Nanobody variants against a chagasin domain protein

The target is a proteinase inhibitor I42 chagasin domain-containing protein from Pseudomonadota.

Target sequence: MIQDVPKGASTVDAEIGRTLEFALPGGGTTGYRWEARPADGVEVKRLPARPAAAFGSAAPDIFQVTPQRAGDIRLQLELRAPWQAQSAETRVVTLRTR

Starting nanobody, numbered sequentially along the chain: QVQLVESGGGLVQAGGSLRLSCAASGSISSFFLVGWYRQAPGKQRELVAVIFKDGSTYYADSVEGRSTISSDNAKNTVYLQLSSLKPEDTAVYYCNAVLRLSDSPLDFEQYWGQGTQVTVSS

All structures and binding effects described here come from computation rather than measurement.

1. The first mutant combines L33Y in the binder's CDR1 with R100Q and L106P in CDR3. The starting design, which is the incumbent, has no reliable placement on the target, so the old residues have no assignable contacts. The changes are predicted to impair binding. The mutant is also unplaced, and no contact explains the loss.

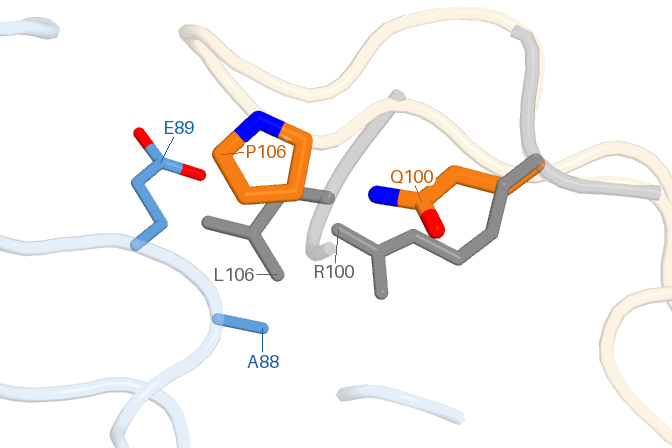
L106P and R100Q near target Ala88 and Glu89, with the old binder laid onto the new pose (old side chains gray, new ones orange, target residues blue). Each close-up shows one of several predicted models, with close polar atoms joined by dashes; the text goes by what most predictions agree on, which may be fewer bonds.

2. P105R replaces a rigid CDR3 proline, whose partners are unknown, with a long, positively charged side chain. This is expected to reduce affinity. The binding mode stays uncertain, though losing proline may loosen the loop.

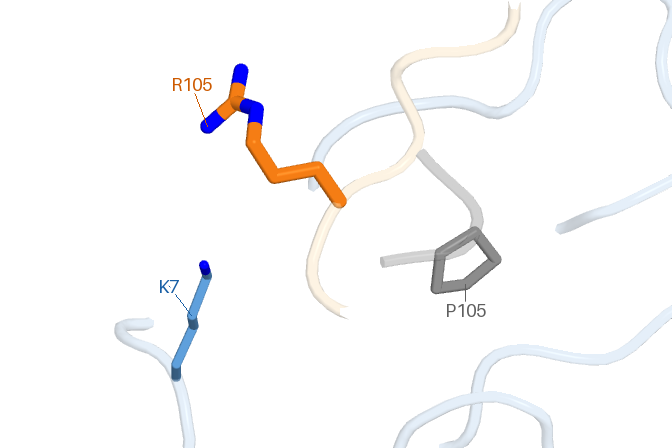
P105R and target Lys7, with the old binder laid onto the new pose.

3. L33Y returns alongside F52E and Y58W in CDR2, all at positions without established contacts. Together they are predicted to diminish binding. No dependable complex emerges, so the new charge and the larger rings cannot be judged separately.

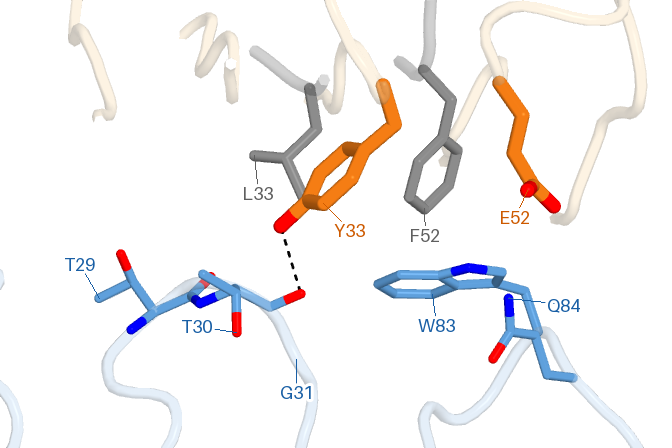
L33Y and F52E with target Thr29, Thr30, Gly31, Trp83 and Gln84.

4. N96Q, P105I and Q110S lengthen an amide, remove the proline and shorten a polar side chain, all in CDR3 and with no known partners. The predicted effect is damaging. The mutant's position on the target remains unresolved, as does the cause.

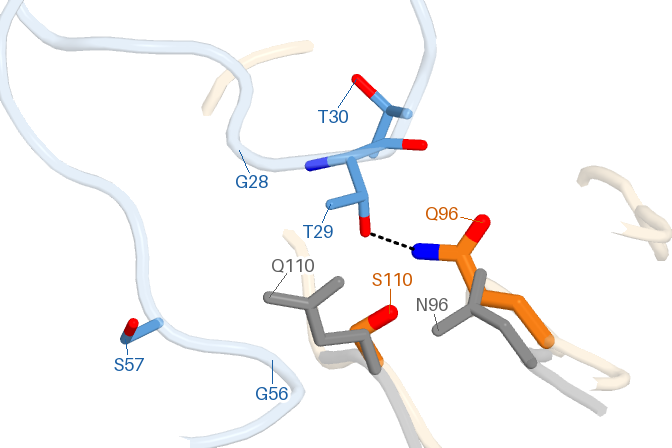
Q110S and N96Q with target Gly28 to Thr30, Gly56 and Ser57.

5. F32I in CDR1 and L106T in CDR3 put smaller, beta-branched residues in place of hydrophobic ones whose contacts are undefined. Affinity is expected to fall. The reduced nonpolar surface may matter, but there is no trustworthy model to confirm it.

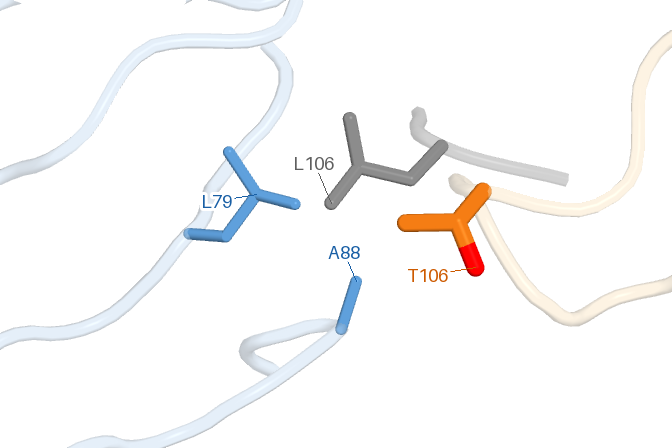
L106T near target Leu79 and Ala88, with the old binder laid onto the new pose.

6. F32M and L106K give the same unplaced positions a flexible nonpolar chain and a positive charge. This pair is predicted to impair binding. Again the binder finds no settled orientation, and neither change can be singled out.

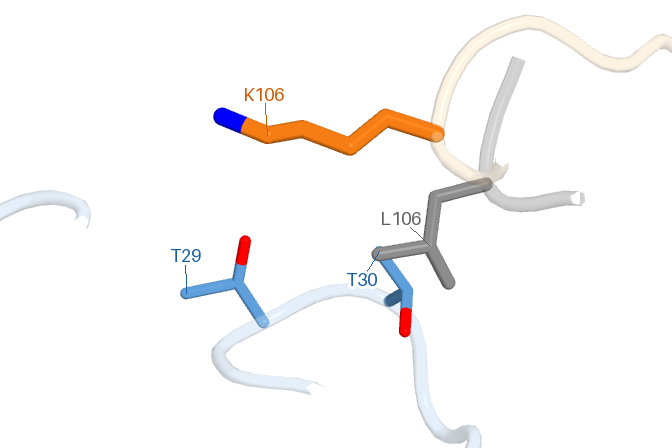
L106K near target Thr29 and Thr30, with the old binder laid onto the new pose.

7. N96D, L106M and F108Y add a negative charge, a flexible chain and a hydroxyl to CDR3, where the old contacts are unknown. The combination is predicted to diminish binding. The modelled complex is too uncertain to suggest why.

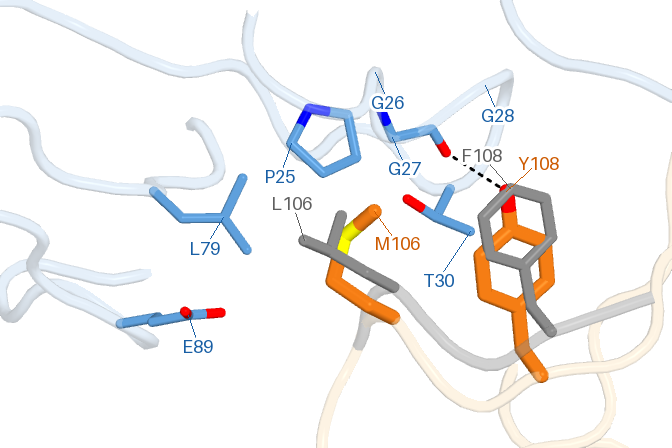
L106M and F108Y with target Pro25 to Gly28, Thr30, Leu79 and Glu89.

8. F52L exchanges a CDR2 aromatic ring without assigned partners for a smaller aliphatic side chain. The change is predicted to improve binding, and the mutant becomes the incumbent. The binder now has a credible placement, with Leu52 against Trp83 in a target loop. Binder Leu33, Val50 and Tyr58 meet the same tryptophan, so leucine probably fits this hydrophobic cluster better than the bulkier phenylalanine.

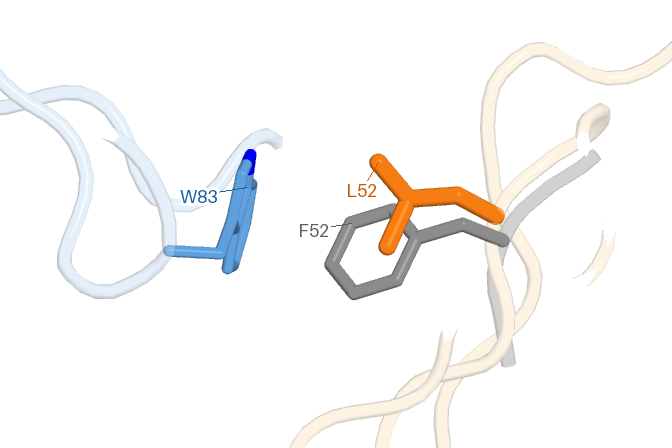
F52L and target Trp83.

9. P105R is applied to the incumbent carrying Leu52, in which Pro105 rests against the target's Tyr32. It is expected to reduce affinity sharply. The defined binding mode disappears, suggesting that in this background arginine cannot replace the proline's ring contact or its restraint on CDR3.

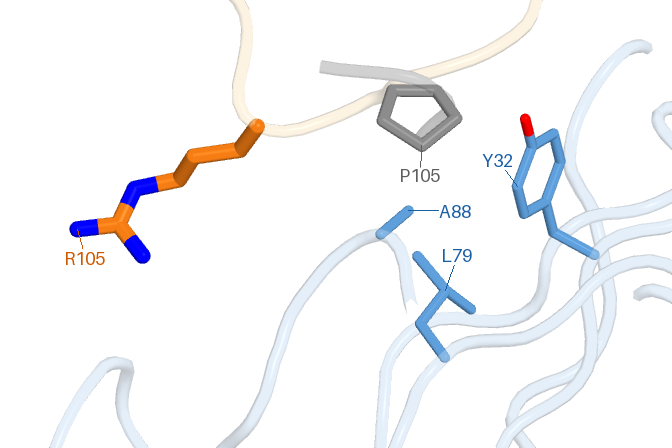
P105R near target Tyr32, Leu79 and Ala88, with the mutant laid onto the earlier design's pose.

10. V50L and Y58F in CDR2 accompany V98F in CDR3. On the target, Val50 contacts Trp83, Tyr58 contacts Pro82 and Trp83, and Val98 meets Thr30. The set is predicted to be damaging. No reliable placement survives; enlarging either valine may crowd the interface, although the missing tyrosine hydroxyl could also contribute.

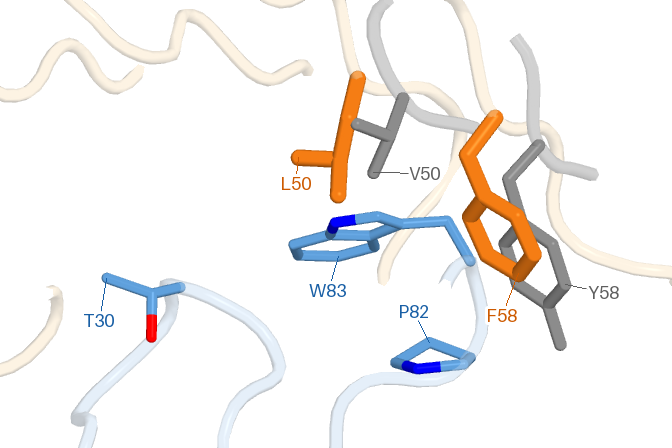
Y58F and V50L with target Thr30, Pro82 and Trp83.

11. The changes are L33I, Y58R and F108G. Leu33 touches the target's Thr30 and Trp83, Tyr58 lies against its Pro82 and Trp83, and Phe108 covers its Gly27 and Thr30. Binding is predicted to be severely impaired, and the binder no longer docks convincingly. The shared loss plausibly reflects removing aromatic surface from both target loops at once.

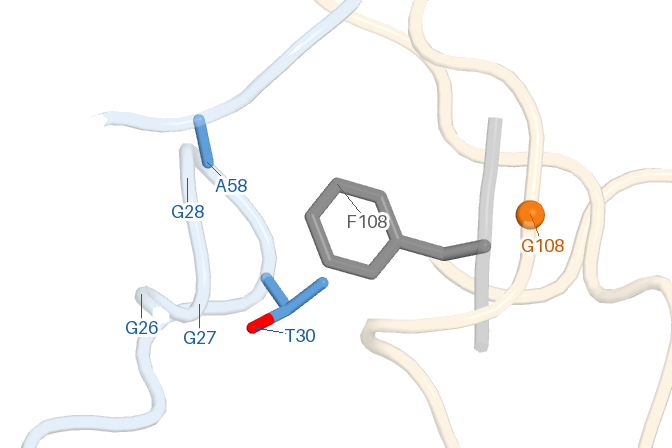
F108G near target Gly26 to Gly28, Thr30 and Ala58, with the mutant laid onto the earlier design's pose.

12. N96D and R100F alter CDR3, where Asn96 hydrogen-bonds to the target's Thr29 and Arg100 has no persistent partner. The pair is predicted to be tolerated, with no clear gain, so the incumbent stays. Asp96 only grazes Thr29, while Phe100 reaches target Tyr32 and binder Phe32 loses contact with it. Pro105 also gains the target's Leu79 and Ala88. The new packing may roughly offset what is lost.

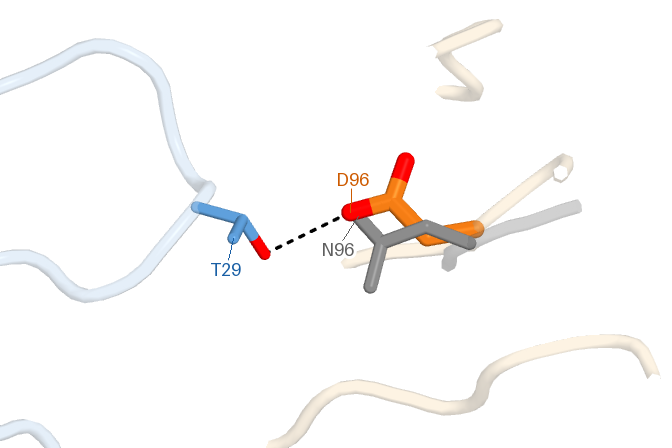
N96D and target Thr29.

13. P105E and L106I change neighboring CDR3 residues: Pro105 meets the target's Tyr32, and Leu106 sits among its Pro25, Trp34 and Leu79. A large drop in affinity is expected. The placement becomes unreliable, perhaps because glutamate suits the largely nonpolar patch poorly or because isoleucine branches too near the backbone to fill it.

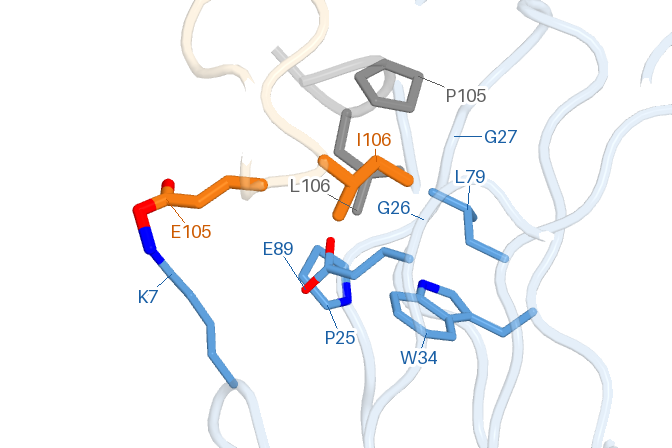
L106I and P105E with target Lys7, Pro25 to Gly27, Trp34, Leu79 and Glu89.

14. L52G, V98I and L106F replace residues touching, respectively, the target's Trp83, its Thr30, and its Pro25, Trp34 and Leu79. These changes are predicted to diminish binding greatly. The complex loses its definition. Glycine leaves no side chain for Trp83, and the larger residues may fit poorly, but their effects are not separated.

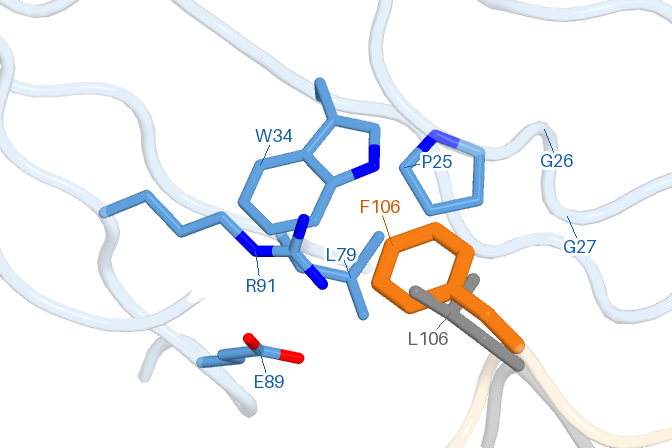
L106F near target Pro25 to Gly27, Trp34, Leu79, Glu89 and Arg91, with the mutant laid onto the earlier design's pose.

15. N96D is paired with P105G, altering the hydrogen-bond partner of target Thr29 and the proline beside target Tyr32. The mutant is predicted to be highly damaging and lacks a dependable binding mode. Since Asp96 is tolerated in mutant 12, glycine is the likelier cause, as it offers no side chain and makes the loop more flexible.

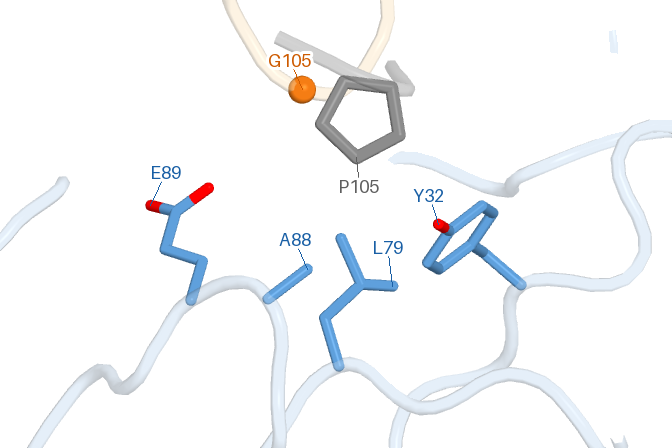
P105G near target Tyr32, Leu79, Ala88 and Glu89, with the mutant laid onto the earlier design's pose.

16. Y58V and P105T replace the ring that contacts the target's Pro82 and Trp83 and the ring that contacts its Tyr32. This is expected to reduce affinity substantially. No convincing complex remains, possibly because short, branched side chains cannot reproduce the packing at either site.

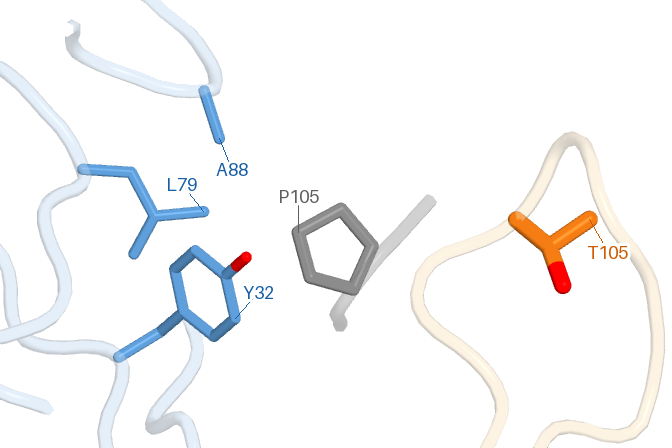
P105T near target Tyr32, Leu79 and Ala88, with the mutant laid onto the earlier design's pose.

17. N96D, R100F and P105R are combined. In the incumbent, Asn96 bonds to target Thr29, Arg100 lacks a steady partner, and Pro105 touches target Tyr32. The combination is predicted to boost binding, and all three changes pass into the new incumbent. Arg105 hydrogen-bonds to Tyr32 and lies along it and target Ala88. Phe100 also meets Tyr32, which binder Phe32 no longer touches, and Asp96 only brushes Thr29. Comparison with mutant 12 shows that arginine supplies the gain here, whereas alone it is predicted to be damaging. Phe100 may hold the loop against Tyr32 so that proline becomes dispensable, although a role for Asp96 cannot be excluded.

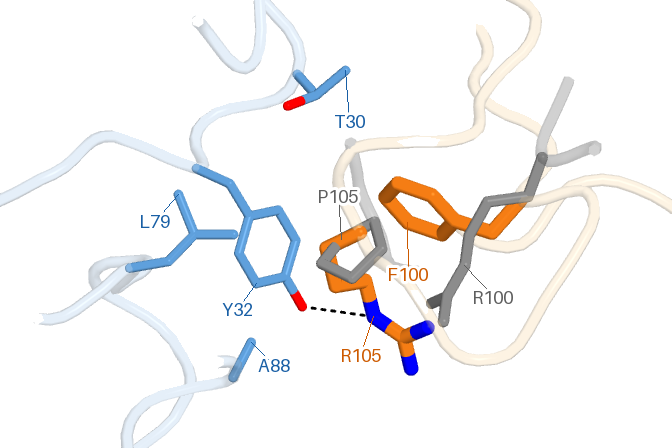
P105R and R100F with target Thr30, Tyr32, Leu79 and Ala88.

18. V34M in CDR1 accompanies Q110A in CDR3. Val34 has no consistent target contact, while Gln110 hydrogen-bonds to both the backbone and the side chain of target Thr29. The pair is expected to enhance affinity greatly, and both changes enter the incumbent. Met34 makes no steady contact either, and Ala110 scarcely reaches Thr29. In the framework, Tyr37 gains a hydrogen bond to the backbone of target Gly31 and a contact with target Phe55, Gln44 reaches target Pro48, and Trp112 leaves Thr29. The smaller alanine may let the framework settle closer, or methionine may adjust the binder's core; neither is tested alone.

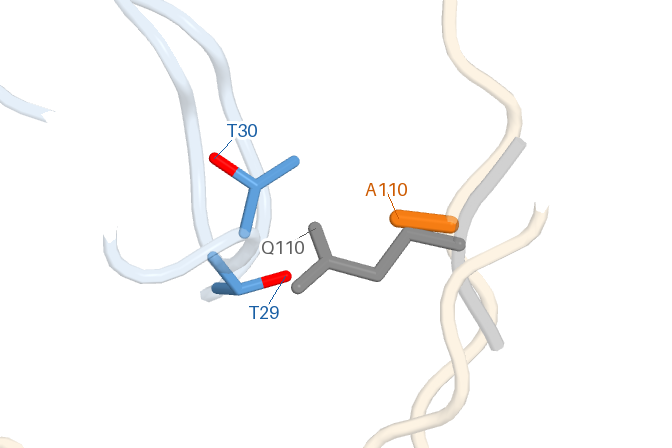
Q110A with target Thr29 and Thr30.

19. L52A, V98I and F108L alter the leucine against target Trp83, the valine against target Thr30, and the phenylalanine over target Gly27 and Thr30. They are predicted to impair binding heavily, and the incumbent is retained. The binder again has no secure placement. Shrinking residues 52 and 108 probably removes useful packing, although V98I, shared with mutant 14, could also be responsible.

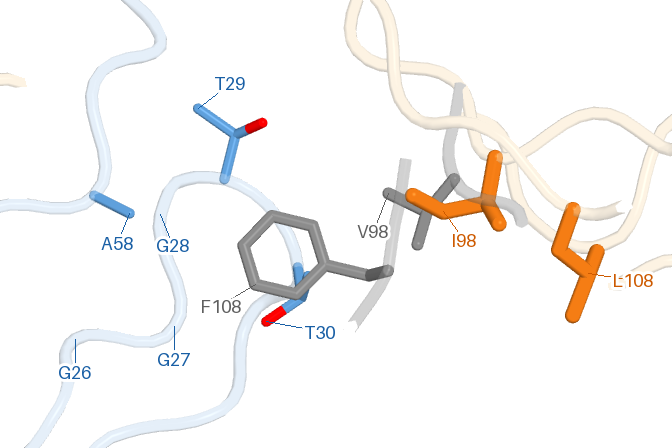
F108L and V98I near target Gly26 to Thr30 and Ala58, with the mutant laid onto the earlier design's pose.

The best design is mutant 18, which carries V34M, F52L, N96D, R100F, P105R and Q110A. It has a confidently modelled interface and is predicted to bind far better than the starting nanobody.

Final sequence: QVQLVESGGGLVQAGGSLRLSCAASGSISSFFLMGWYRQAPGKQRELVAVILKDGSTYYADSVEGRSTISSDNAKNTVYLQLSSLKPEDTAVYYCDAVLFLSDSRLDFEAYWGQGTQVTVSS

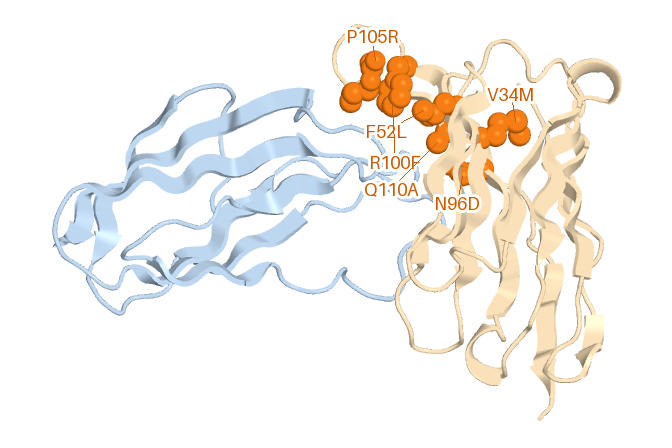
The whole final complex, with the target pale blue, the binder pale orange and the side chains that differ from the start as orange spheres.

The predictions favor a binder that covers this target's loops with well-fitted, mostly hydrophobic side chains. Target Trp83 is met by binder Leu33, Val50, Leu52 and Tyr58, the last also touching Pro82. A medium aliphatic residue at position 52 is the clearest preference, supported by a single change.

Along the target loop from Pro25 to Tyr32, the models favor a compact Val98 and aromatic Phe100 and Phe108 around Thr30, with Phe100 extending to Tyr32. Binder Leu106 bridges target Pro25 and the strand residue Leu79. Arg105 lies against target Tyr32 and Ala88, though its hydrogen bond from mutant 17 is not evident in the final model, and it is favored only in the company of Asp96 and Phe100. Asp96 hydrogen-bonds to target Thr29 in that model, while a small residue at 110 is favored together with Met34.

The framework also carries the modelled interface. Binder Tyr37 and Arg45 hydrogen-bond to the target's backbone, the former at Thr29 and Gly31 and the latter at Gly28, Phe55 and Ser57. With Tyr94 and Trp112 they surround target Phe55, while Gln44 meets target Pro48 and Ala49. These positions are never varied, so their importance is inferred from contacts alone.

The predictions disfavor replacing Pro105 without supporting changes. They also disfavor combinations that shrink or charge residue 52, enlarge Val50 or Val98, or replace Tyr58, Leu106 or Phe108, although individual responsibility within those combinations remains uncertain.